Single replacements in a minibinder against anti-RNA polymerase sigma 70 factor

The target was anti-RNA polymerase sigma 70 factor from unclassified Gammaproteobacteria.

Target sequence: MLKQTESKTQHWGKVDQLIEGWLKERQDLIILYCAVDGLKEFAPNDTPISVKLQAFSQLLIDYVSAGHFEIYDELTQEAEEFKDDYSGLVNTILPRIQESTELALDFNDKYANLELCIESLHQVATDLSLLGEKMVDRFELEDQMIDVLHTRHREMVA

Starting binder sequence: SSSLRRMLSEALEVVDEYLEAIENGDADDDNIPGFSEETLESAKAMIQLWLDRIDREEEEEEEQ

Nothing here was measured; all structures and outcomes are computed predictions.

Step 1. L8V rendered the binder far less sticky toward the target in the prediction, so the starting design remained the incumbent, or best design so far. Binder L8, in helix 1, had only grazed target C34, and valine made no lasting contact. Binder L4 and M7 gained packing against target V136 and E140, respectively. The contacts did not explain so large a loss, although the shorter, beta-branched valine may have supported the helix less well.

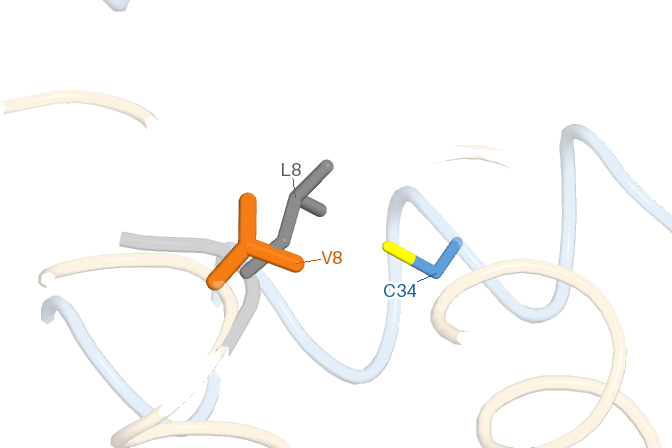
Close-up of L8V with target C34, showing the old side chain in gray, the new one in orange and the target residue in blue. The close-ups each come from a single predicted structure, whose polar contacts are dashed; the text follows the consensus of the predictions, so the two can differ.

Step 2. With A11I swapped in, the design ended up a far weaker predicted binder and was discarded. Binder A11, in helix 1, had rested against target I30. Isoleucine reached target Q27 and I31 as well, but binder V14 and Y18 lost their packing against I31, and Y18 lost its hydrogen bond to target D28. Despite new contacts from binder L4 and M7, the added bulk appeared to unseat the later part of the helix.

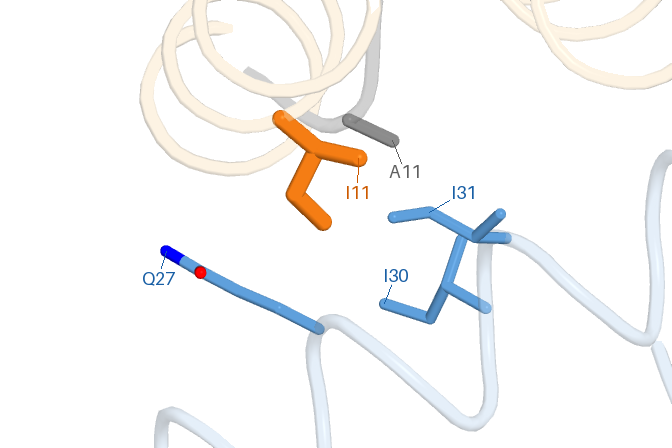
Close-up of A11I with target Q27, I30 and I31.

Step 3. As for E10F, the design was predicted to bind worse than the incumbent. Binder E10, in helix 1, had lain at the edge of contact with target Q27, whereas phenylalanine packed against it. An aromatic ring may have been a poorer partner for the glutamine amide than a carboxylate able to accept hydrogen bonds.

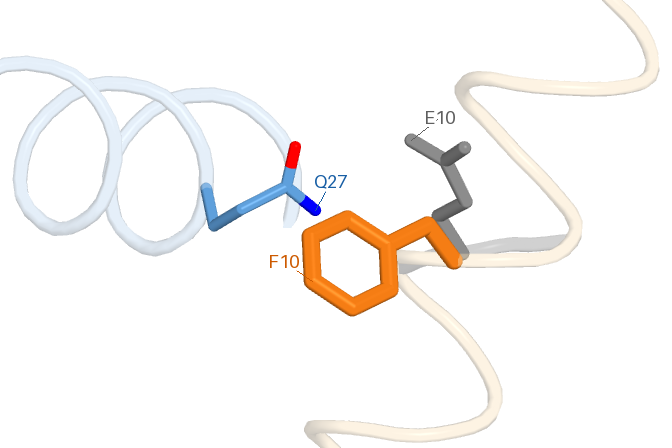
Close-up of E10F with target Q27.

Step 4. In this step, A43F left the binder with far lower predicted affinity. Binder A43, in helix 2, had nestled against target I31, C34 and A35. The phenylalanine variant could not be placed reliably on the target, so its contacts were unknown. The likely cause was a ring too large for a space that suited a methyl group.

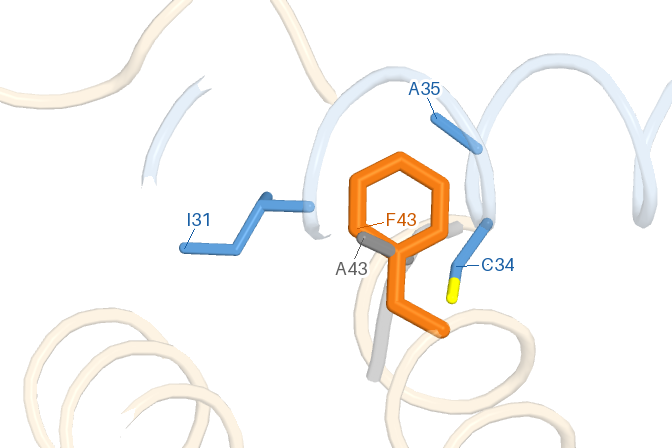
Close-up of A43F with target I31, C34 and A35.

Step 5. Swapping in A43I gave a far weaker binder in the model, and alanine was retained. Again, the packing against target I31, C34 and A35 gave way to an uncertain binding arrangement. Since an aromatic and a branched aliphatic side chain both fared badly, size seemed to be the constraint at this position.

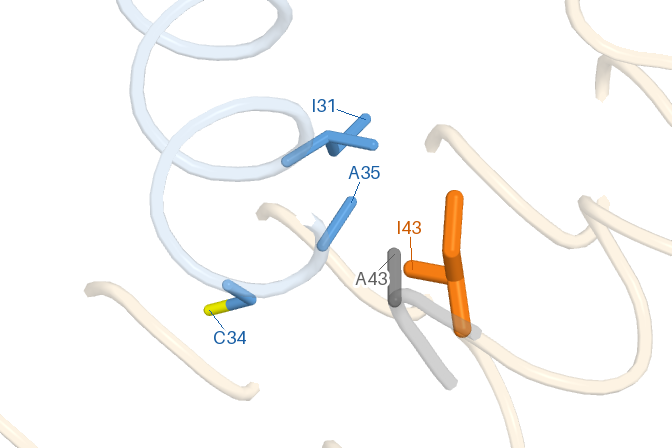
Close-up of A43I with target I31, C34 and A35.

Step 6. With L49P, the design ended up binding worse in the prediction. Binder L49, in helix 2, had leaned on the ring of target F42, while proline held no persistent contact. Binder Y18 also lost its packing against target I31. Proline lacks the backbone amide hydrogen that a helix uses, so the cost could have come from distorting helix 2, from losing hydrophobic contact, or from both.

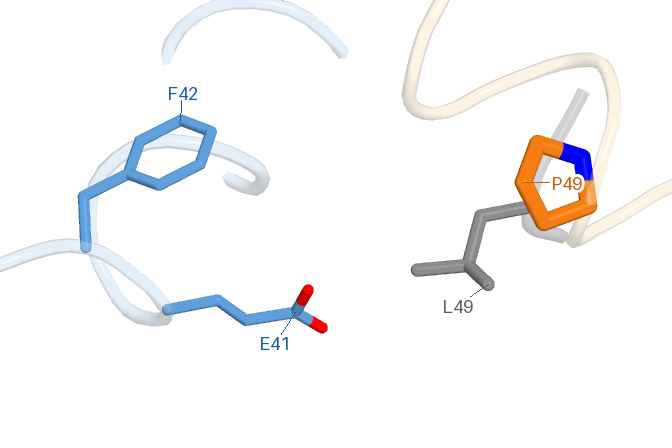
Close-up of L49P with target E41 and F42.

Step 7. P33H made the modelled binder no more or less sticky toward the target and was not adopted. Binder P33, in the loop between the helices, had only brushed target D28. Histidine packed against that aspartate and hydrogen-bonded to it, while binder Y18 lost its packing against target I31. The changes may have cancelled, or each may have been worth little, as is common for hydrogen bonds that compete with water.

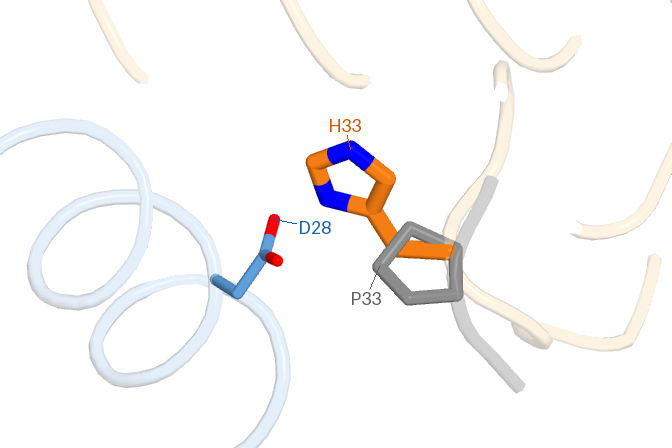
Close-up of P33H with target D28.

Step 8. With W50L swapped in, the design was expected to bind much like the incumbent, which was kept. Binder W50, in helix 2, had made marginal contact with target D37, and leucine made none that persisted. The large indole ring therefore seemed to contribute little to the interface.

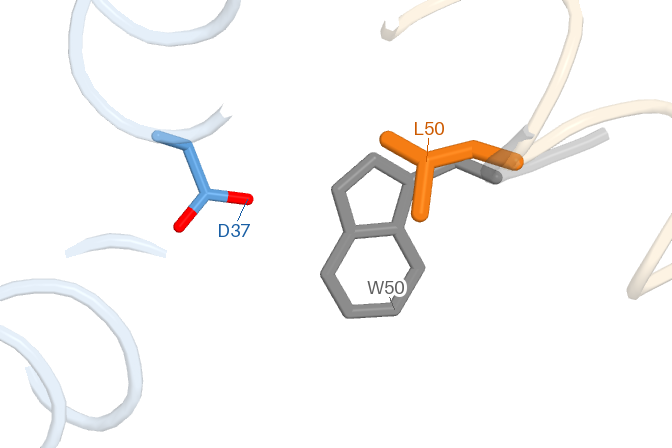
Close-up of W50L with target D37.

Step 9. As for T39Q, predicted binding ended up far worse. Binder T39, in helix 2, had lightly touched target L32, A35 and K52, and glutamine packed against A35 and K52. The added contact did not account for the loss. One possibility was that the longer polar side chain fitted poorly beside the nonpolar target residues.

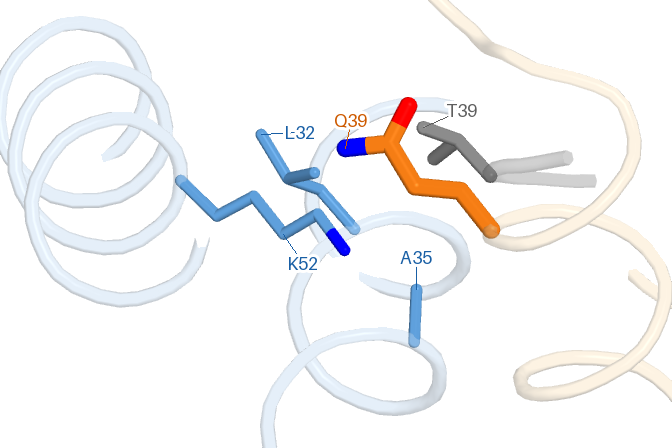
Close-up of T39Q with target L32, A35 and K52.

Step 10. In this step, A45M left the computed affinity about where it had been and was not carried forward. Binder A45, in helix 2, had lain against target F42, but methionine found no stable contact. The longer hydrophobic chain thus added no packing, and the alanine contact appeared dispensable.

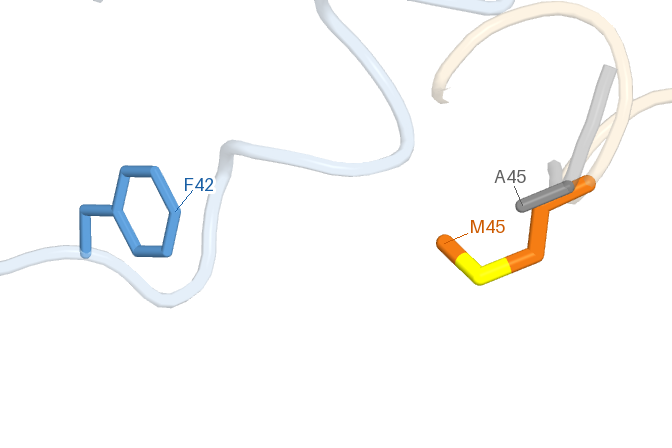
Close-up of A45M with target F42.

Step 11. Swapping in E61A produced a design predicted to bind like the incumbent, which stayed in place. Binder position 61 lay near the end of helix 2, where neither glutamate nor alanine engaged the target. The result was consistent with a charge too remote from the interface to matter.

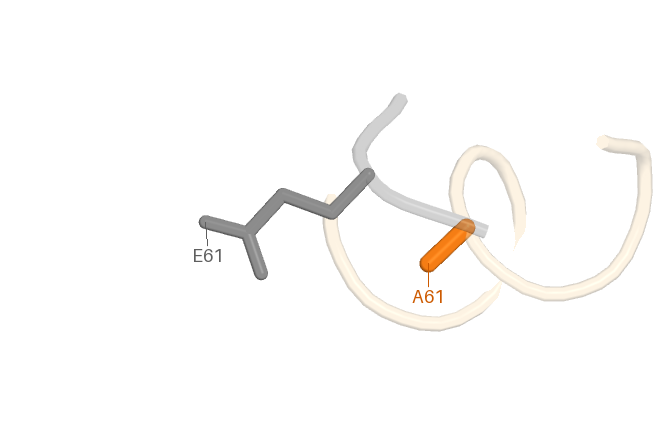
Close-up of E61A, with no target residue near enough to be drawn.

Step 12. In the case of V15M, the design bound far worse in the model. Binder V15, in helix 1, had packed against target I31, and methionine did the same. Elsewhere, binder F35 lost its packing against target D28, while binder L4 and T39 gained contact with target V136 and K52, respectively. These scattered shifts suggested that the longer side chain disturbed the seating of the binder, even though it kept the position hydrophobic.

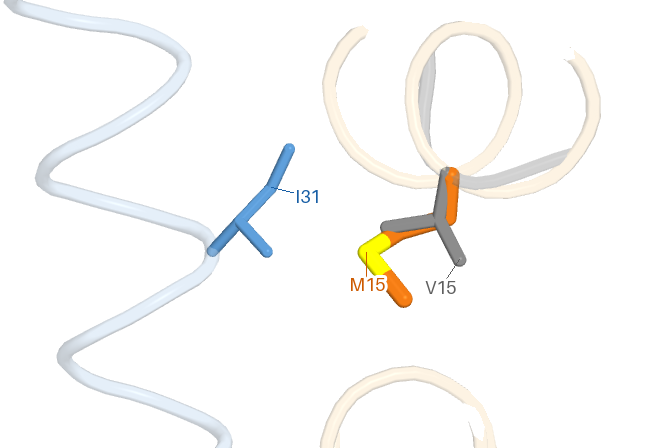
Close-up of V15M with target I31.

Step 13. E10I rendered the binder less sticky toward the target in the prediction. Like phenylalanine in step 3, isoleucine turned a glancing contact with target Q27 into packing. That two differently shaped nonpolar residues both lost ground suggested that the polarity or charge of glutamate was useful here.

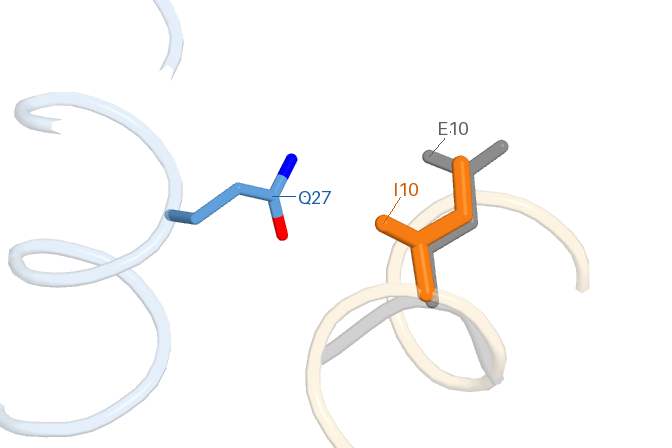
Close-up of E10I with target Q27.

Step 14. With V14Q swapped in, the design roughly matched the incumbent in predicted binding and did not displace it. Binder V14, in helix 1, had packed against target I31, and glutamine preserved that contact. Its methylene groups may have stood in for valine, making this position look more accommodating than its neighbour, binder position 15.

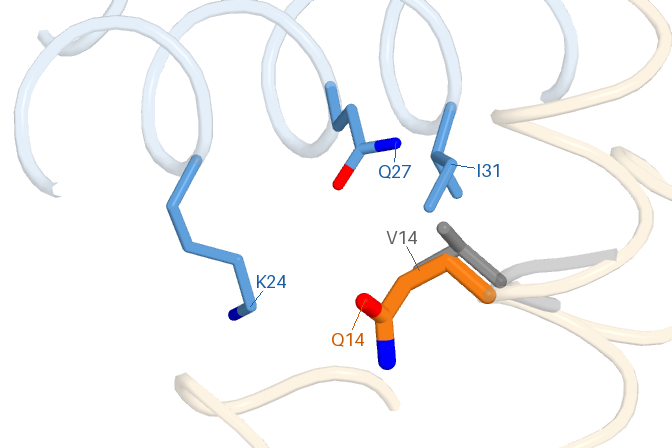
Close-up of V14Q with target K24, Q27 and I31.

Step 15. As for L40V, the design was computed to bind about as well as before, and leucine was kept. Binder L40, in helix 2, had only skimmed target I31, and the shorter valine had no consistent contact. So faint an interaction was apparently cheap to give up.

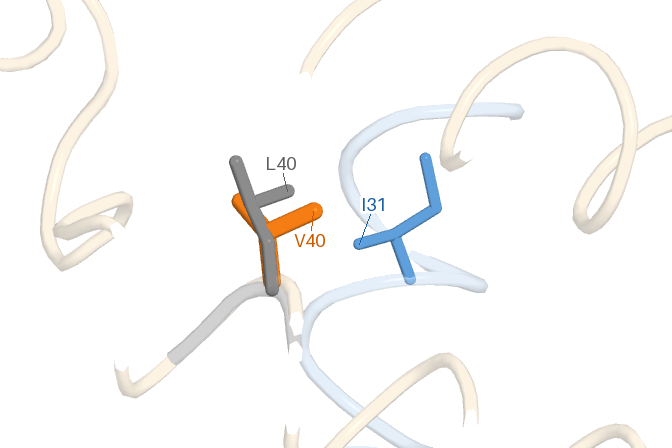
Close-up of L40V with target I31.

Step 16. In this step, M7G greatly reduced the predicted affinity. Binder M7, in helix 1, had packed against target V136 and F139, whereas glycine only grazed target Q27 and I30. Binder Y18 also lost its packing against target I31, as did binder M46 against target G38. Removing the side chain probably uncovered a hydrophobic patch, and the flexibility of glycine may have loosened the helix as well.

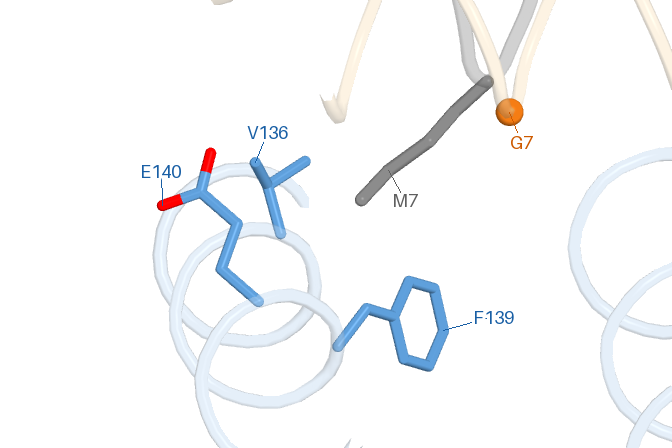
Close-up of M7G with target V136, F139 and E140.

Step 17. Swapping in S42I gave a stronger predicted binder, which became the incumbent. Binder S42, in helix 2, had packed only against target A35. Isoleucine kept that contact and extended it to target G38 and L39. Alanine and glycine leave a shallow hollow on a helix surface, and the gain plausibly came from filling it with a nonpolar side chain that also reached the adjacent leucine.

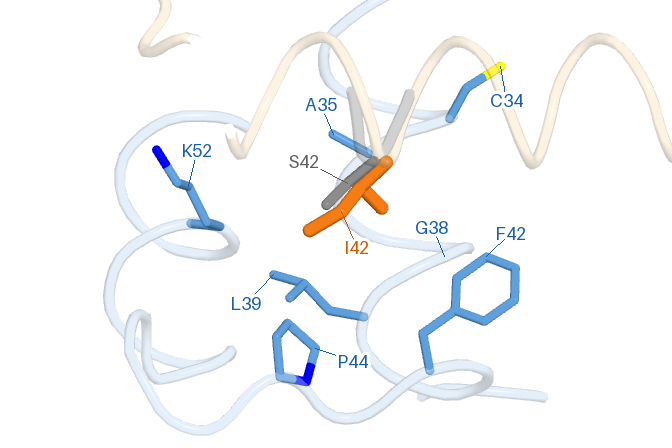
Close-up of S42I with nearby target residues, including A35, G38 and L39.

Step 18. As for P33Q, made on the S42I incumbent, predicted binding ended up about as before, and proline stayed. Glutamine turned the faint loop contact with target D28 into packing, while binder E38 lost its hydrogen bond to target T47. As with histidine in step 7, closer contact with D28 from this position brought no evident net benefit.

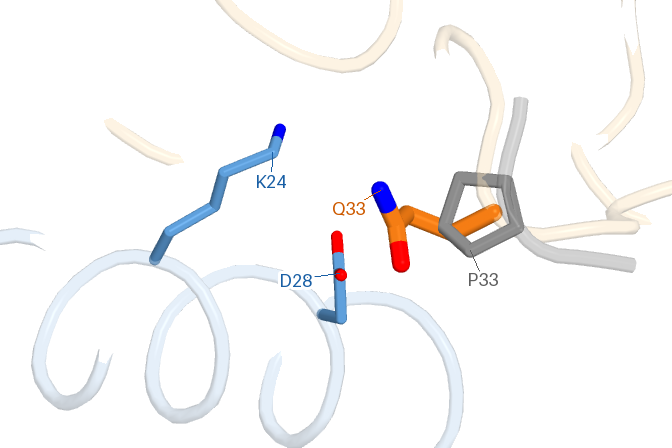
Close-up of P33Q with target K24 and D28.

Step 19. M7Y rendered the binder stickier toward the target in the prediction and was carried forward with S42I. In the incumbent, binder M7 had packed only against target F139. Tyrosine packed against target V136, F139 and E140, and formed hydrogen bonds to target D143 and to the backbone of F139 and E140. Binder V14 also gained contact with target Q27. The ring probably covered the nonpolar patch while the hydroxyl engaged its polar rim, a reading consistent with the loss seen for glycine.

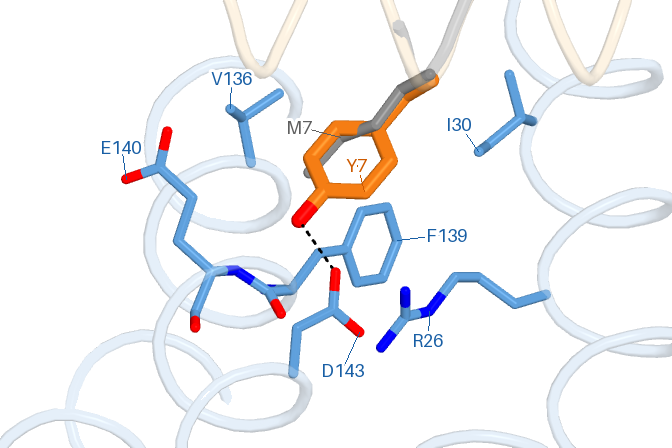
Close-up of M7Y with nearby target residues, including V136, F139, E140 and D143.

The best design overall was M7Y/S42I. It was predicted to bind far better than the starting design, and its interface was modelled with confidence.

Final binder sequence: SSSLRRYLSEALEVVDEYLEAIENGDADDDNIPGFSEETLEIAKAMIQLWLDRIDREEEEEEEQ

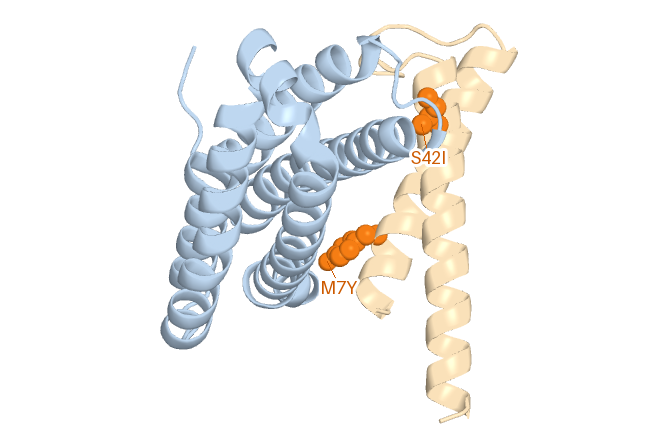
The whole final complex, with the target in pale blue, the binder in pale orange and the side chains changed by M7Y/S42I as orange spheres.

The predictions favored a binder that laid both helices over the largely nonpolar target surface from I30 to F42. In the final model, binder V14, V15, Y18, F35 and A43 surrounded target I31, binder M46 and I47 met target C34, and binder A45 and L49 lay against target F42. Polar contacts bordered this core. Binder S3 hydrogen-bonded to target E140, binder E10 to target Q27, binder Y18 to target K24 and D28, and binder T39 to target K52, while binder R6 formed a salt bridge with target D143. Several of these binder residues, including Y18 and F35, were never replaced, so their importance was untested.

Larger side chains were favored at two binder positions. Position 42 did better with a branched hydrophobic residue over target A35, G38 and L39. Position 7 did best with tyrosine, which combined packing against target V136 and F139 with hydrogen bonding at its tip. Elsewhere the predictions preferred compact residues, namely alanine at binder positions 11 and 43, valine at 15 and threonine at 39, along with glutamate at 10 and leucine at 8 and 49.

The changes to avoid, on these predictions, were added bulk at those compact positions, a nonpolar residue at 10, glycine at 7, valine at 8 and proline at 49. The replacements tried at binder positions 14, 33, 40, 45, 50 and 61 made little difference. Extra contact alone was a poor guide to predicted affinity, which seemed to improve only where the interface had room for the new side chain and matched its chemistry.